Interviewer: The target is sarcosine oxidase subunit gamma from Acetobacteraceae: MPDMSPHAVTIRPLAPWQIVDIAPFRCNPSSLAAILADAGFPAPEAGRTAVNATGRTAWAGRGHYFAIAPAGAPDIAARLRPLCAERAALTTQGDGRCAFRIGGERSAAFLASTTGIDLHPGIFRDGDVALGQIGHIGVHFWRTGEEGFDCLVFRSLANALHHHLTEAAAMFAAC

The starting minibinder is: MSKRERERYEWYFEIAKQILENLRKTEDPEMVEKYRKQIKQQIKLARRISKKLLEEFLEEMRRR

Designer: All structures and binding effects here are computed estimates that only experiments could confirm.

Interviewer: What is the expected outcome of Q41R/L45M?

Designer: Binding is likely much improved. The starting design has no reliable placement on the target. Now, from the binder's second helix, R41 hydrogen-bonds to the target's S113 backbone and lies along T114, T115 and G116, while M45 rests on G116 and D118. Neither substitution can take sole credit. This becomes the parent sequence.

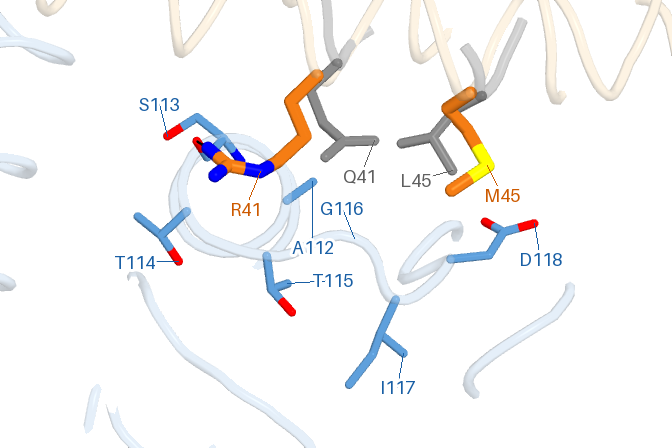
Q41R/L45M beside target residues A112 to D118, with old side chains gray, new ones orange and the target blue. These views use one predicted model apiece and draw its polar contacts as dashes; the discussion ignores those that don't recur across predictions.

Interviewer: Say we engineer in R8F. Gain, loss or no real change?

Designer: A large predicted loss. R8, in the first helix, forms a salt bridge with target D118 and contacts H120 and I123. Phenylalanine cannot pair with that charge, which may be why the binding pose becomes uncertain. R8 stays.

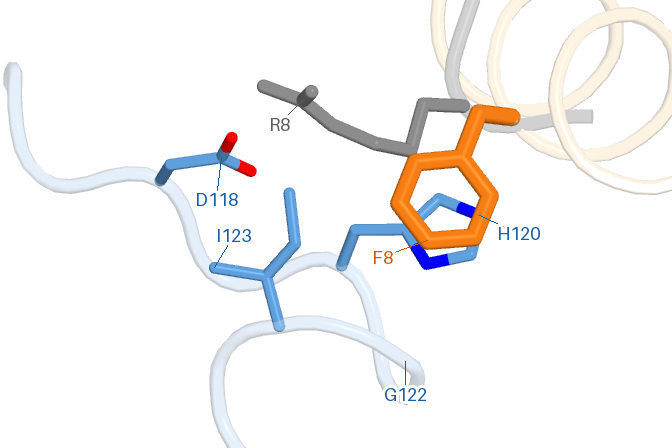
R8F near target D118, H120 and I123.

Interviewer: I'm worried M31K might wreck binding. Should I be?

Designer: No, it is predicted to help, and it carries forward. Both side chains lean on target M171 from the second helix, and binder Q38 newly touches target S113. These contacts don't clearly explain the gain.

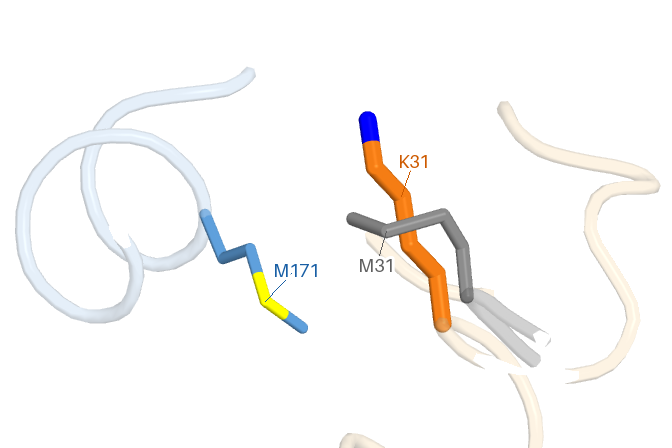
M31K beside target M171.

Interviewer: Assume Q18T is introduced. Is binding predicted to drop?

Designer: Yes, so Q18 remains. From the first helix, it hydrogen-bonds to target R106 and the F172 backbone. Threonine only grazes those residues, and binder Q38 leaves S113. The missing hydrogen bonds probably contribute.

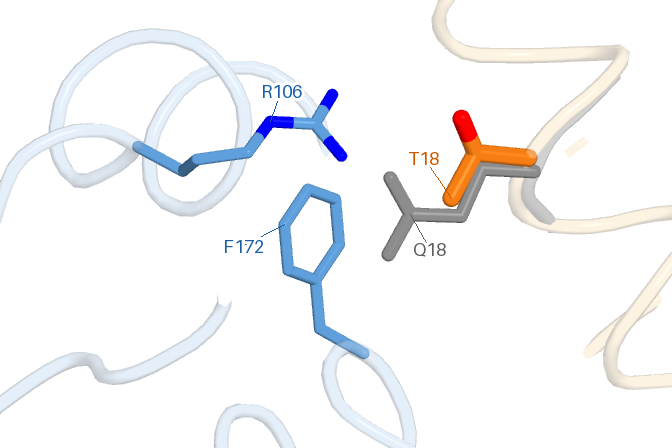
Q18T with target R106 and F172.

Interviewer: How should I15F compare with the parent sequence?

Designer: Predicted binding is severely impaired. I15, in the first helix, sits against target A109, and with phenylalanine no dependable pose emerges. The ring may be too bulky there, so isoleucine stays.

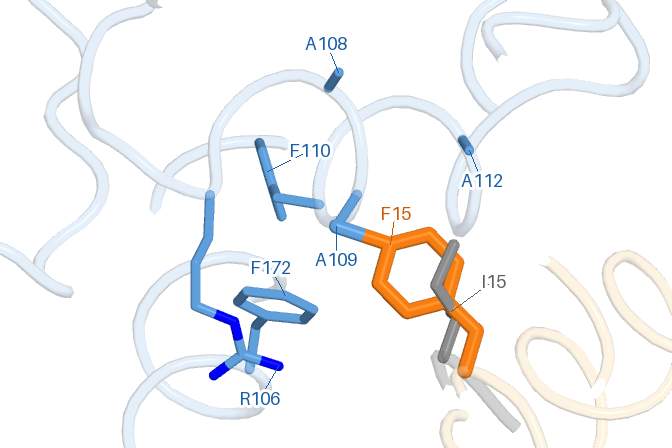
I15F among target A108, A109, A112 and F172.

Interviewer: Suppose we build in R8T/W11F/N22Y. Which way does binding go?

Designer: Sharply down in the prediction, so the parent sequence stands. In its first helix, R8 pairs with target D118, W11 spreads over A108, A109, A112 and L119 to P121, and N22 hydrogen-bonds to the M171 and F172 backbones. The variant has no trustworthy placement, and the blame can't be divided.

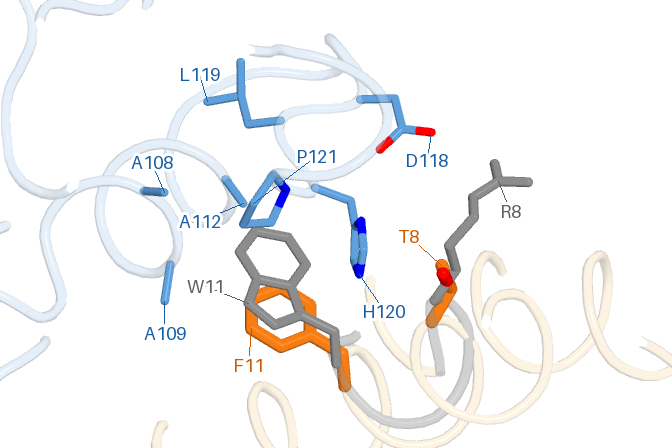
R8T and W11F, laid onto the earlier pose, near target A109, D118 and H120.

Interviewer: Should I worry about Q42I?

Designer: No, it should enhance predicted binding, and it is kept. In the second helix, a hydrogen bond to the target's A112 backbone gives way to packing against A112 and S113, while binder N22 loses touch with A174. A nonpolar side chain seems to cover these small residues better.

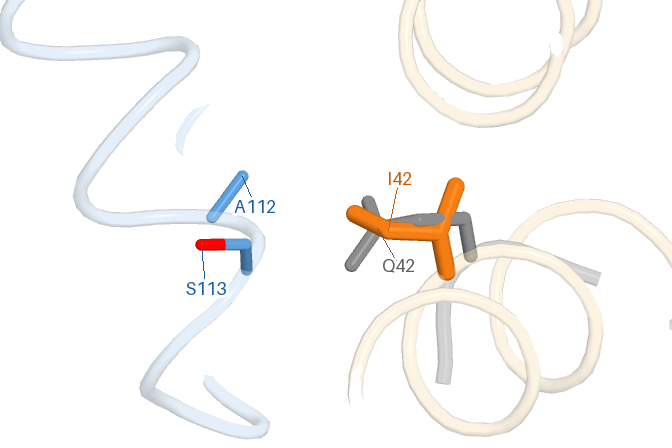
Q42I against target A112 and S113.

Interviewer: With W11H/Q18S, is binding predicted to fall?

Designer: Yes, steeply, and both are discarded. Of tryptophan's broad footprint, histidine keeps only target H120. S18 trades contact with C175 for a hydrogen bond to R106, and binder Y12 and I19 gain contacts. I suspect the smaller ring at 11, though the pair isn't separated.

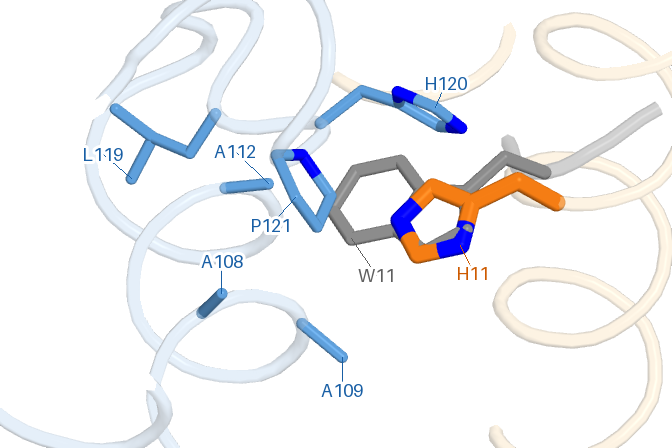
W11H beside target A108, A109, A112 and L119 to P121.

Interviewer: What is expected of N22S/Q38Y?

Designer: Binding is likely comparable, so neither is adopted. N22 hydrogen-bonds to the target backbone at M171, F172 and C175, whereas serine does so at A174 and C175. In the second helix, Y38 keeps glutamine's S113 contact and adds A168 and M171, with no evident net benefit.

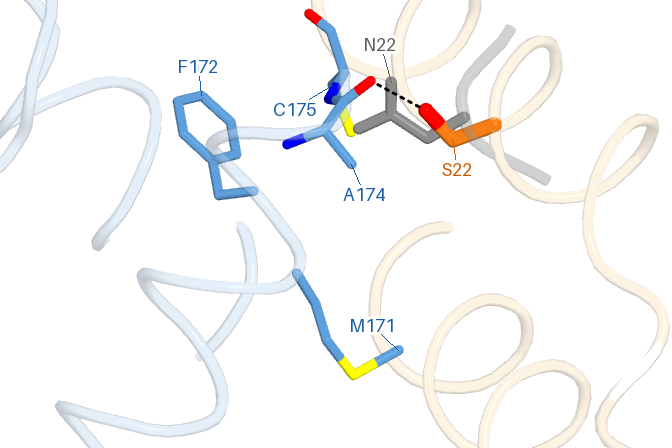
N22S near target M171, F172, A174 and C175.

Interviewer: Say we make N22Q/M45L. Gain, loss or neither?

Designer: A predicted gain, giving a new parent sequence. Q22 gives up asparagine's backbone hydrogen bonds and nestles against target A174 and C175. The restored L45 adds G116 to methionine's I117 and D118 contacts. Binder Y12 hydrogen-bonds to the H120 backbone, although W11 loses some packing. The fit may be better overall, but neither substitution is isolated.

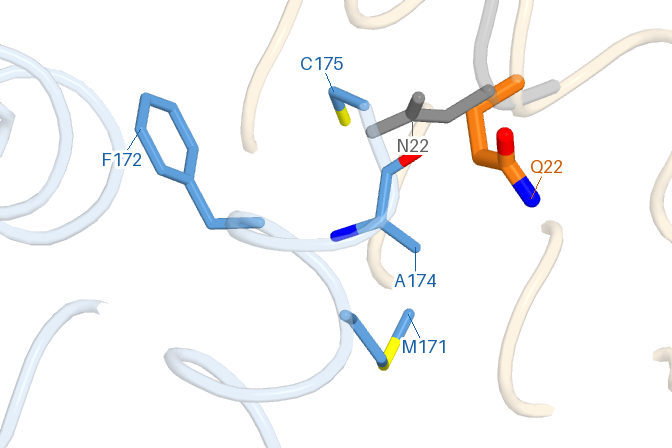
N22Q with target M171, F172, A174 and C175.

Interviewer: Could W11L/K34Y/R41T wreck binding?

Designer: Yes, it is predicted to worsen greatly, so none is retained. L11 touches only target H120. In the second helix, Y34 packs against A168 and M171 but forfeits lysine's salt bridge to E167. T41 still touches S113, without arginine's hydrogen bond. Any of these losses could contribute.

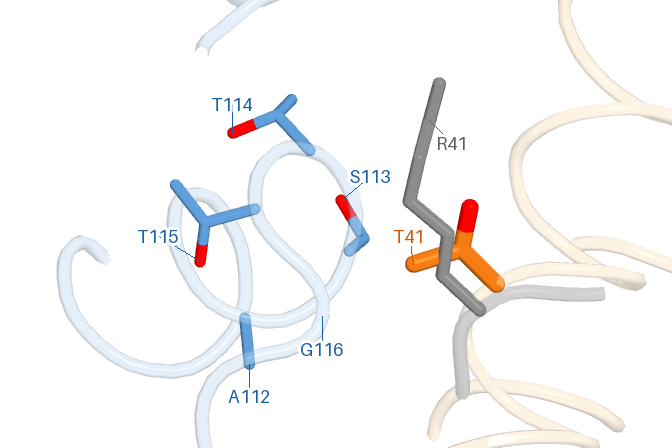
R41T alongside target A112 to G116.

Interviewer: Assume Q38M/K44G/A46I. Does predicted binding drop?

Designer: No, it rises, and all three enter the parent sequence. M38 keeps target S113 and reaches A168, plausibly a good neighbor for a nonpolar chain. Binder R48 gains a hydrogen bond to the G116 backbone. Positions 44 and 46, also in the second helix, make no lasting target contact before or after, but could act indirectly.

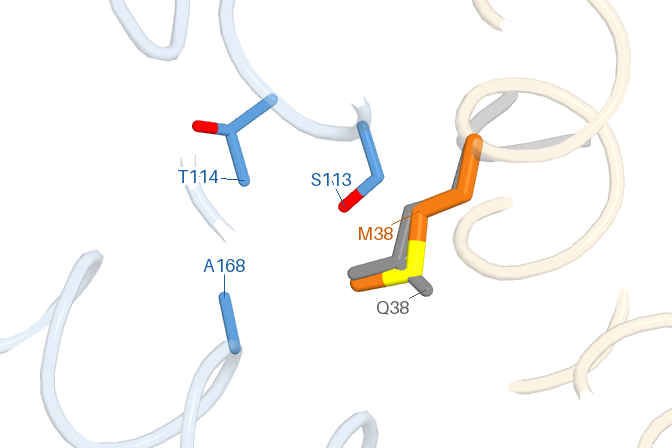
Q38M near target S113, T114 and A168.

Interviewer: What is the expected effect of R41S?

Designer: Binding is likely about the same, and R41 stays. Serine preserves the hydrogen bond to the target's S113 backbone while giving up T114 and G116. Arginine's charge and length therefore seem dispensable.

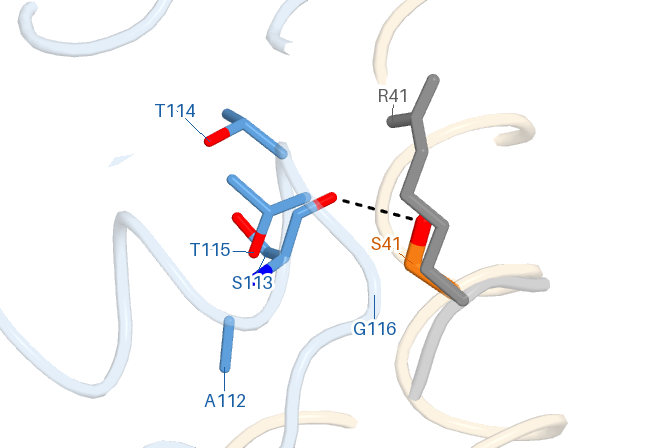
R41S beside target A112 to G116.

Interviewer: Say we introduce R8W/W11P/L45S. What happens?

Designer: A heavy predicted loss, with no credible pose, so these are dropped. They remove the charge facing target D118, the ring over A108 and A109, and the nonpolar cover on G116 to D118. Proline may also disrupt the first helix.

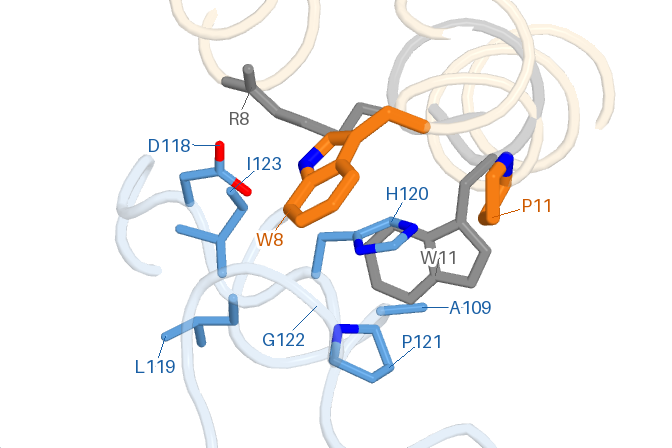
R8W and W11P, laid onto the earlier pose, near target A109, D118, H120 and I123.

Interviewer: Is E5D/M61I cause for concern?

Designer: No, it seems to leave predicted binding alone. Position 5, in the first helix, and 61, in the third, have no persistent target contact in either version. The parent sequence is unchanged.

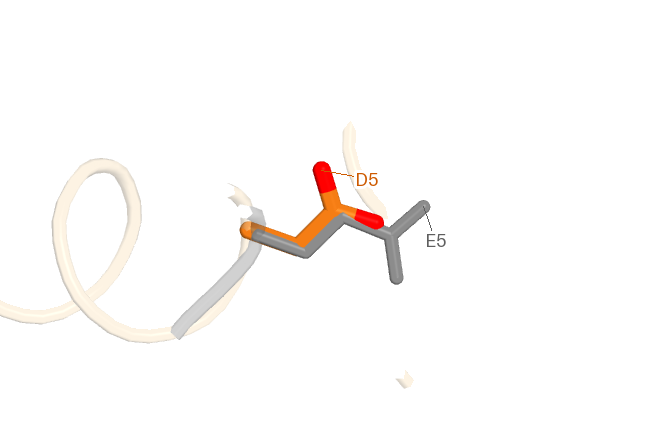
E5D, with no target residue close enough to draw.

Interviewer: If K31L/M38R/R41G is introduced, is binding expected to drop?

Designer: Yes, so it isn't carried forward. L31 still meets target M171, but R38 swaps A168 for T114, and G41 loses steady contact altogether. Binder Y12 also loses its H120 backbone bond, and I42 leaves A112. Glycine might loosen the helix, though the effects are entangled.

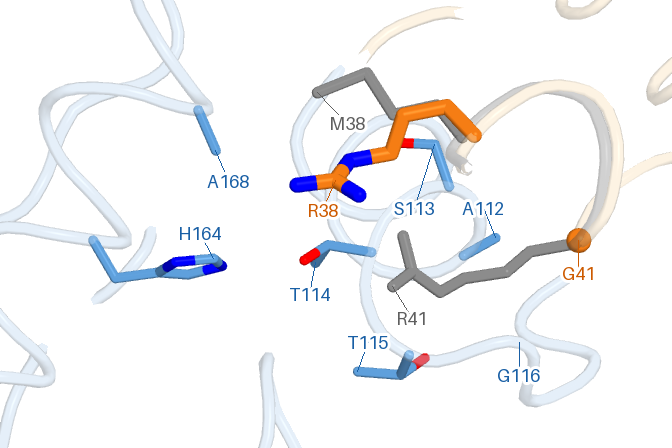
M38R and R41G near target A112 to G116 and A168.

Interviewer: Which design comes out best?

Designer: The one carrying N22Q/M31K/Q38M/Q41R/Q42I/K44G/A46I, which has a confidently modelled interface and far better predicted binding than the start: MSKRERERYEWYFEIAKQILEQLRKTEDPEKVEKYRKMIKRIIGLIRRISKKLLEEFLEEMRRR

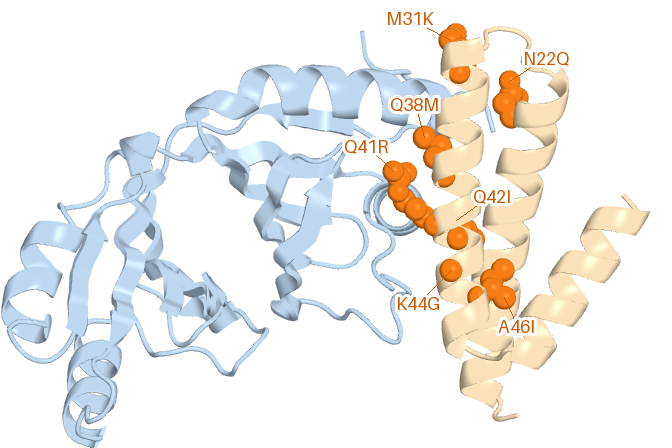
The final complex, with the target pale blue, the binder pale orange and side chains differing from the start as orange spheres.

Interviewer: What does this target want from a binder?

Designer: On the first helix, the predictions favor positively charged R8 opposite target D118, a broad tryptophan at 11 between A109 and H120, isoleucine at 15 against A109, and polar Q18 toward R106. Binder Y12 adds hydrogen bonds around D118 to H120, and Q22 packs against A174 and C175.

On the second helix, they favor lysine at 31 by target M171, K34 paired with E167, and nonpolar M38, I42 and L45 over A168, A112, S113 and G116 to D118. Position 41 takes arginine or serine, both hydrogen-bonding to the S113 backbone.

They disfavor phenylalanine at 8 or 15 and threonine at 18. Replacing W11, removing K34's charge or putting glycine at 41 also looks risky, though each appears only alongside other substitutions.